User: The target is a calcium-binding protein from Actinomycetes, and the design is a 71-residue minibinder.

Target: MQPLDLMTRKIDTCFGHLDVDGNGTIERDDLLGVGSRLVAQFGESPTSPKATAMAAGMVRFWDALCSAADVNGDGRLTPQEYRTGMTRAFVDDPTGFDRAFLPMAEALCGLLDTDGDGTVSRQEFAEFHKVMRTSVENADLAFSKLDTDGSGSLSVTELLAAMRDYYTNPDESADALGHWLFGRV

Starting design: SPESIEAEIERLKTRYEEAKKAHIELLRQLKEAQAAGKGSEDLIVELSFEIFFAEYEMADALRRIAELRAQ

This is the structural model for those sequences.
Amino acid sequence: MQPLDLMTRKIDTCFGHLDVDGNGTIERDDLLGVGSRLVAQFGESPTSPKATAMAAGMVRFWDALCSAADVNGDGRLTPQEYRTGMTRAFVDDPTGFDRAFLPMAEALCGLLDTDGDGTVSRQEFAEFHKVMRTSVENADLAFSKLDTDGSGSLSVTELLAAMRDYYTNPDESADALGHWLFGRV
Amino acid sequence: SPESIEAEIERLKTRYEEAKKAHIELLRQLKEAQAAGKGSEDLIVELSFEIFFAEYEMADALRRIAELRAQ
């Protein structure tokens, strides 16, 4: 059996972040739960602009994902449906990320930038990965790869670029730092 | 004090259970709206925000309990 390509491994990793119970499917509620746990972890009020932006971004993302996967019924996605939707919405469609992923990505970056200074510390990055259930080893690896100047922080601009690259770039031969967003997948 | 910390943990457990009950009911309403199909889009969005809030309350309670136990 051939090993899965990088893009498939990246997508499957993110399915695993959402499938907390390991039951092999994800629903709208699983995504909203990740967002709400992030907002709580970073001490934001659930009615704050940051929390509202997170919820709105997740609703927009989920609707686009389900539409691309051609799933309308109970809103439940298998791993195969998730791969199809993620590929169609964000890899095959060059406008998909800006239209339906970017609002969620910007909300996340705004949440992680707790001081509003345009940077995300190693600790803030680690707290995000804790919610995503990334291993400590992979979270450390991810930060070390992305912190190319060794400053101990990541700019919001760099983090947004890494997210775009992770979710939209299928080229495993590219020397793209975004492939490391969740460490070694 | 240990008694004060334990009392706050019990208050947070109650908050968690209340949010969990609300969450269960909201998920039931979401499934009903999804089954109704076209014409339910605004309701599904509204329920999504309410579910987000209930899930926040559950997560925040658990986080605060963990912080208190680490003291």

How does it sit?

Advisor: Nothing here has been measured: all structures and binding effects are computed predictions. The binder's second helix supplies most of the interface. Its Phe49, Ile51, Phe52 and Tyr56 cover a largely nonpolar target patch including Leu32, Val39, Pro46 and Ala55. Binder Ser48 hydrogen-bonds to target Arg28, and binder Arg63 to the backbone of target Ala40. The first helix meets target Arg28, Asp29 and Asp74.

User: Binder Phe53 rests on target Pro46. What does Phe53→Glu do?

Advisor: It is predicted to improve binding and becomes the baseline, on which later substitutions are built and judged. Glu53 only grazes target Pro46 and Thr47. Binder Tyr56 gains contact with target Ser45, while binder Glu55 stops pressing on target Gly33. Removing the ring may let its neighbours settle better.

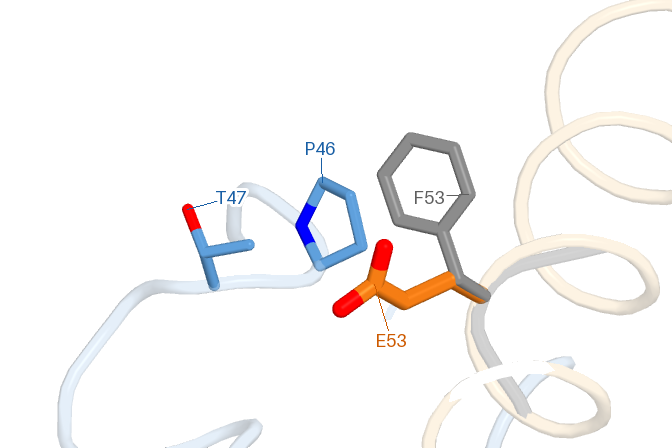
Phe53→Glu beside target Pro46 and Thr47, with the old side chain gray, the new one orange and target residues blue. Throughout, dashed lines are the polar contacts of just the one model drawn; the discussion ignores those that don't recur across predictions.

User: Binder Tyr56 touches target Val39, Ala40 and Glu44 through Pro46, hydrogen-bonding to the Glu44 backbone. What about Tyr56→Trp?

Advisor: This mutant ranks higher and is the new baseline. Trp56 keeps the hydrogen bond and nearly the same neighbours, so its broader ring probably covers the patch more fully.

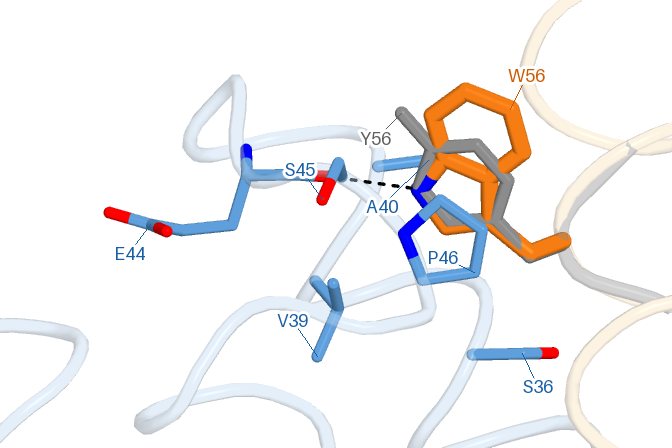
Tyr56→Trp with target Val39, Ala40, Glu44 and Pro46.

User: And Leu27→Phe, where the binder's leucine lies against target Asp29?

Advisor: It ranks far lower. The binder adopts another pose, with Phe27 on target Thr47, suggesting that the ring fits poorly in the original arrangement.

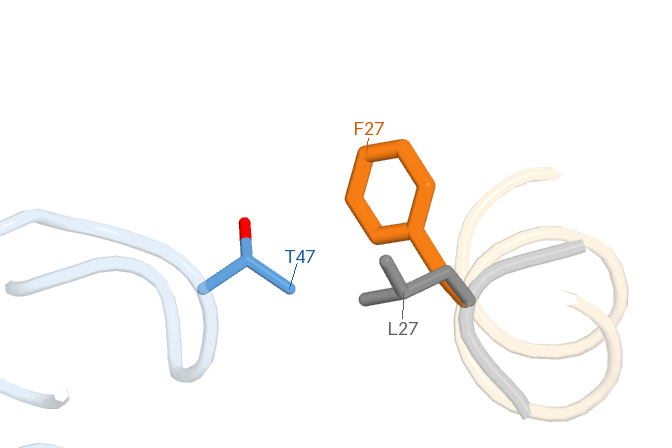
Leu27→Phe near target Thr47, with the old binder laid onto the new pose.

User: Binder Phe49 covers target Thr52, Ala55 and Ala56. How does Phe49→Val fare?

Advisor: It is a far poorer predicted binder. Val49 makes no lasting contact, binder Ser48 loses its bond to target Arg28, and binder Glu53 leaves target Pro46. Valine seems too short to reach the target helix.

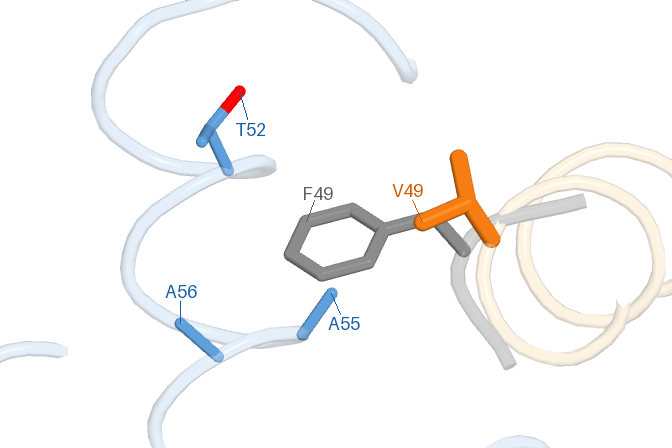
Phe49→Val opposite target Thr52, Ala55 and Ala56.

User: What about Phe49→His, on that same patch?

Advisor: It is predicted to impair binding. His49 reaches target Ala55 and Ala56 but not Thr52. A smaller, more polar ring probably suits these methyl groups less well.

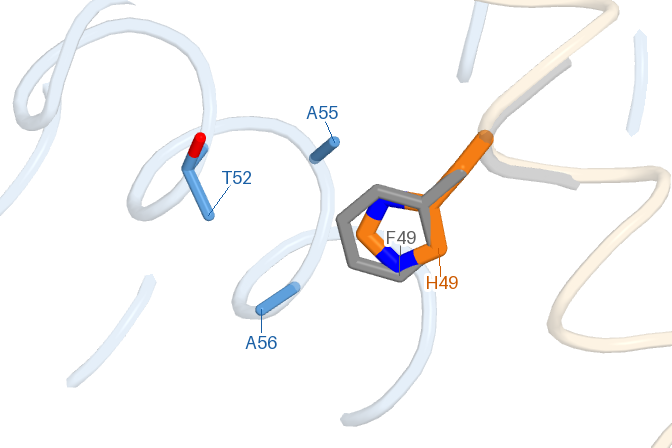
Phe49→His opposite target Thr52, Ala55 and Ala56.

User: Binder Leu30 leans on target Arg28. What happens with Leu30→Val?

Advisor: The mutant ranks lower. Val30 has no consistent target contact, and binder Ser48 loses its hydrogen bond to target Arg28. Leucine's shape may help hold that arginine in place.

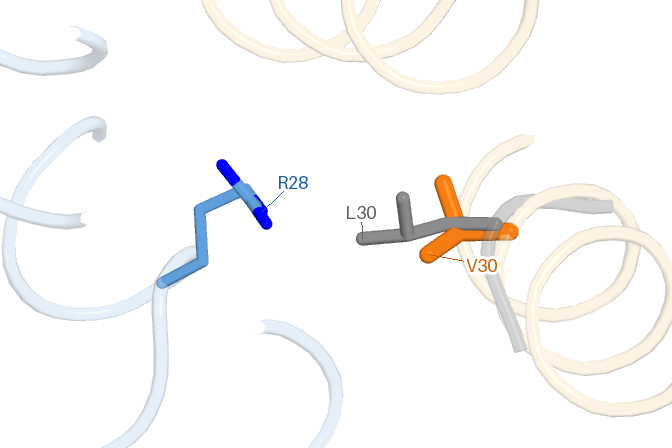
Leu30→Val beside target Arg28.

User: And Arg63→Gln, where the binder hydrogen-bonds to the backbone of target Ala40?

Advisor: It is predicted to diminish binding sharply. No reliable pose emerges, so the new contacts are unknown. Glutamine may lack the reach to make that bond.

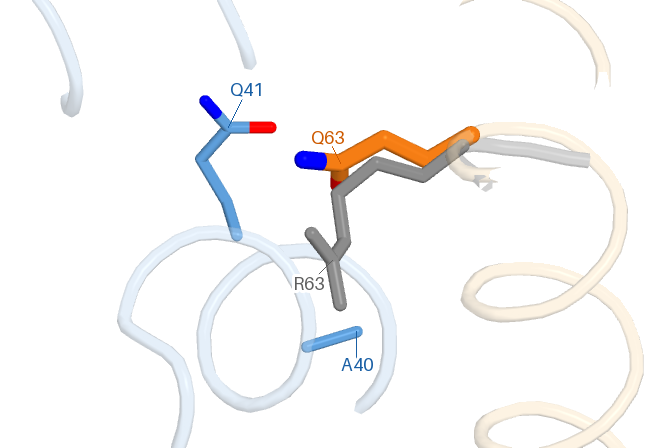
Arg63→Gln laid onto the earlier pose, near target Ala40 and Gln41.

User: Binder Glu55 sits near target Asp29 and hydrogen-bonds to the backbone of target Gly33. What does Glu55→Gly do?

Advisor: It is predicted to boost binding, and joins Glu53 and Trp56 in the baseline. Gly55 merely brushes target Ser36, but binder Phe52 gains a backbone hydrogen bond to that serine and a contact with target Ala51. Removing charge repulsion and bulk plausibly lets the helix settle closer, outweighing the lost side-chain bond and glycine's usual cost to a helix.

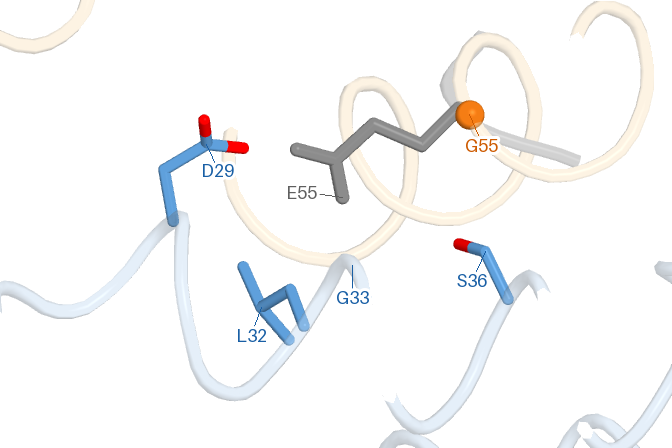
Glu55→Gly with target Asp29, Leu32, Gly33 and Ser36.

User: Binder Gln34 touches target Asp74. What about Gln34→Glu?

Advisor: Predicted binding is essentially unchanged, so the baseline stays. Glu34 forms a salt bridge with target Arg28, perhaps offset by placing a negative charge near target Asp74.

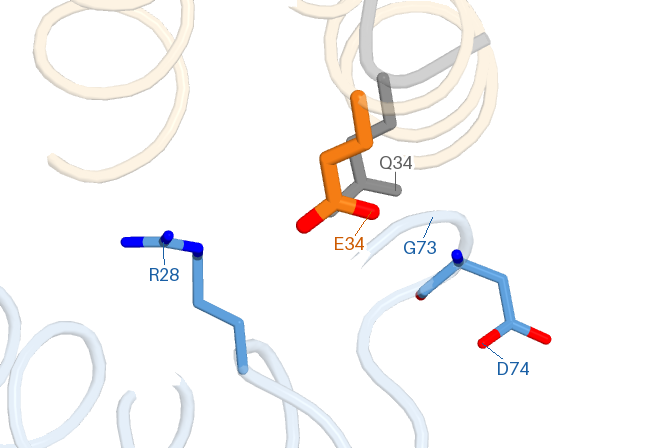
Gln34→Glu with target Arg28, Gly73 and Asp74.

User: Binder Leu30 now only skims target Arg28. How does Leu30→Tyr fare?

Advisor: It ranks far lower. Tyr30 lies against that arginine and hydrogen-bonds to it, but binder Ile51 loses target Leu32. The larger ring may prop the surfaces apart, trading nonpolar packing for a polar bond.

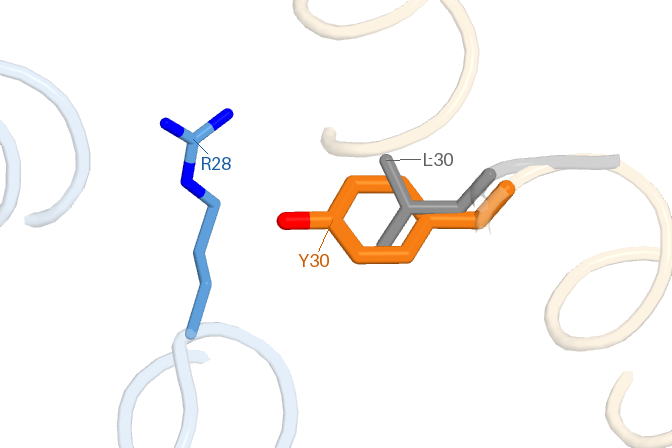
Leu30→Tyr beside target Arg28.

User: And Phe49→Tyr, where the binder's ring covers target Ala55 and Ala56?

Advisor: It ranks about level and is not kept. Tyr49 covers both alanines too, suggesting that the six-membered ring matters and the hydroxyl adds little.

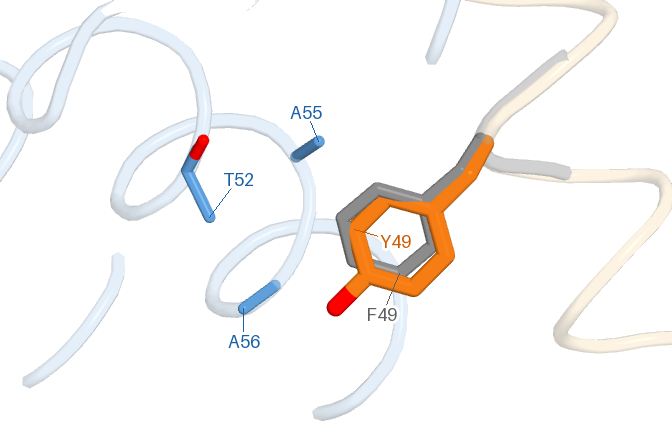
Phe49→Tyr opposite target Thr52, Ala55 and Ala56.

User: Binder Phe52 nestles among target Gly35, Ser36, Val39, Ala51, Met54 and Ala55. What does Phe52→Met do?

Advisor: The result is a much poorer predicted binder, in a different pose. Met52 keeps most of those neighbours and reaches target Met58, but loses target Ala55 and the backbone bond to Ser36. A flexible chain probably cannot seat the helix as the flat ring does.

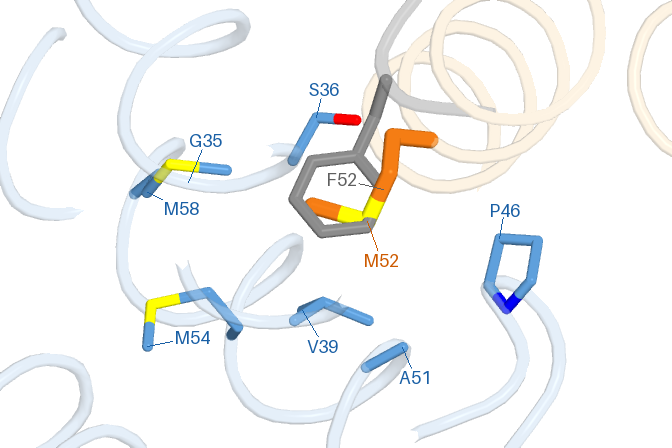
Phe52→Met among target Gly35, Ser36, Val39, Ala51, Met54 and Met58.

User: Binder Ala35 makes no regular target contact. What about Ala35→Lys?

Advisor: Predicted binding holds steady, and alanine stays. Lys35 finds no partner either, which likely explains the indifference, although binder Trp56 loses some contact with target Glu44.

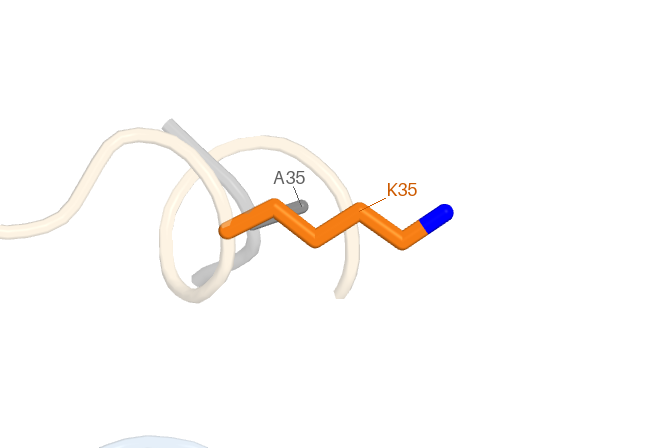
Ala35→Lys, with no target residue close enough to draw.

User: Binder Trp56 lies across target Val39, Ala40, Glu44 and Pro46, bonded to the Glu44 backbone. And Trp56→Glu?

Advisor: It is predicted to impair binding severely, and the mutant cannot be placed with confidence. A carboxylate is presumably a poor replacement for a large ring on a nonpolar patch bordered by an acidic residue.

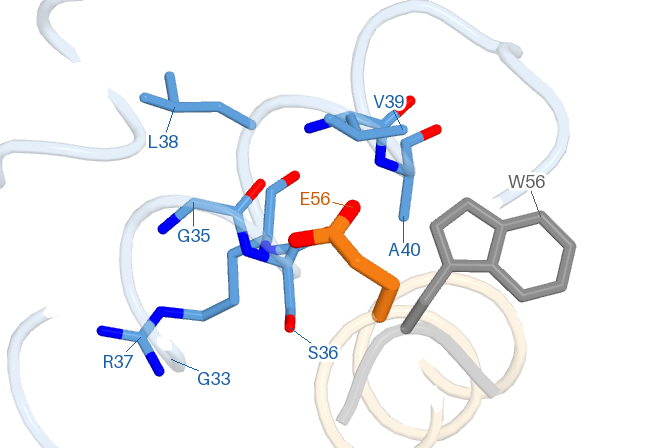
Trp56→Glu laid onto the earlier pose, near target Ser36, Arg37, Val39 and Ala40.

User: Binder Ile44 just reaches target Arg28. What happens with Ile44→Val?

Advisor: It ranks about the same, leaving the baseline in place. Val44 touches the arginine just as lightly, so the missing carbon apparently matters little.

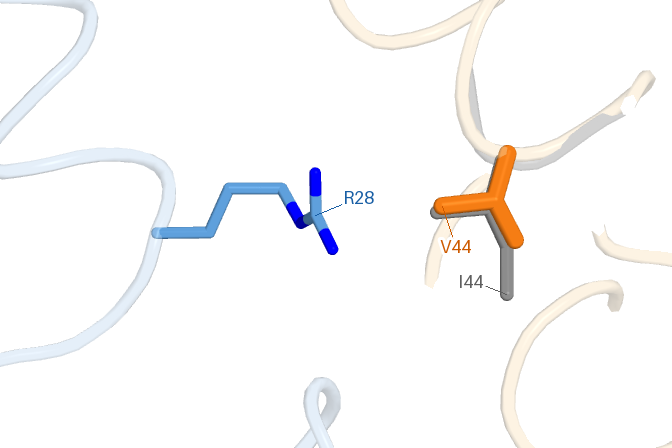
Ile44→Val beside target Arg28.

User: And Asp60→Arg, where the binder has only glancing contact with target Ala40?

Advisor: This mutant ranks far lower. The pose changes, putting Arg60 against target Val59. The contacts do not explain why the original arrangement is abandoned.

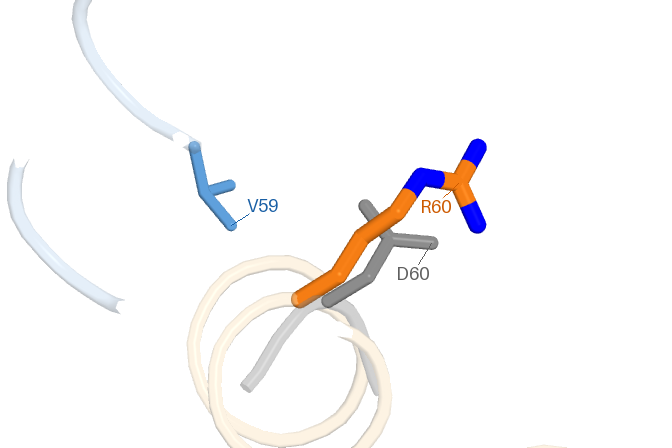
Asp60→Arg near target Val59, with the old binder laid onto the new pose.

User: Binder Ser48 hydrogen-bonds to target Arg28. What does Ser48→Asn do?

Advisor: It is predicted to diminish binding. Asn48 touches target Val59 instead of making that bond, and binder Phe49 shifts from target Ala56 to Thr52. Serine's small hydroxyl probably fits the spacing better.

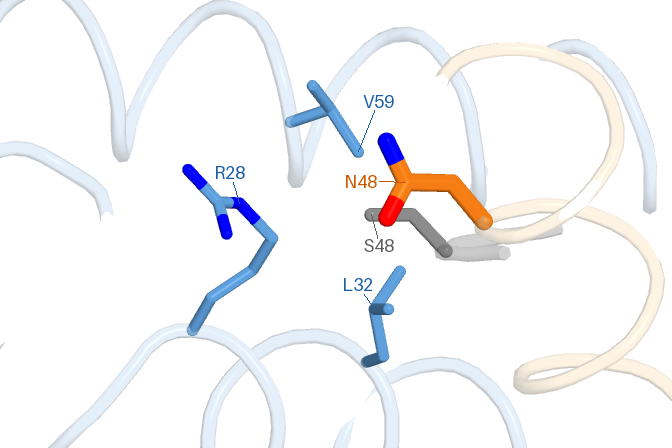
Ser48→Asn with target Arg28, Leu32 and Val59.

User: Which design is best overall?

Advisor: The one carrying Phe53→Glu, Tyr56→Trp and Glu55→Gly. It ranks far higher than the start, with a confidently predicted interface.

Final design: SPESIEAEIERLKTRYEEAKKAHIELLRQLKEAQAAGKGSEDLIVELSFEIFEAGWEMADALRRIAELRAQ

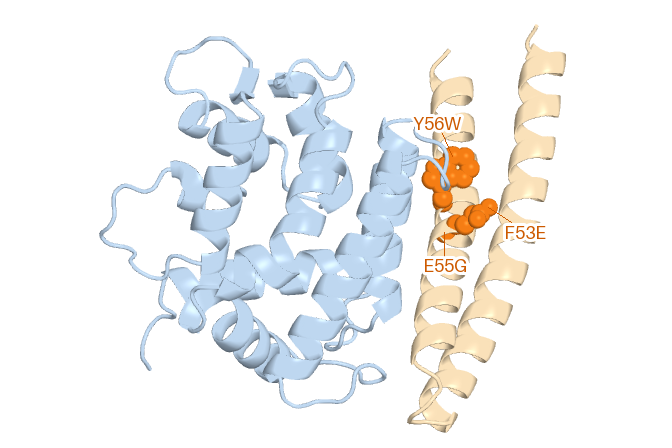
The final complex, with the target pale blue, the binder pale orange and side chains that differ from the start as orange spheres.

User: What does this target want from a binder?

Advisor: The predictions favor an aromatic core on the binder's second helix: Phe or Tyr at 49 over target Ala55 and Ala56, Phe at 52 between target Gly35 and Met54, and Trp at 56 across target Val39 and Pro46. Hydrogen bonds flank it, from a small Ser48 to target Arg28 and from a long Arg63 to the target Ala40 backbone.

They also favor Gly over Glu at binder position 55, near target Asp29, along with Glu over Phe at 53, leucines at 27 and 30, and Asp over Arg at 60. Binder positions 34, 35 and 44 tolerate the substitutions tried. The predictions argue against shrinking or charging the core rings, replacing the flanking hydrogen-bond partners, and crowding positions 27 and 30 with aromatics, even when that adds a hydrogen bond.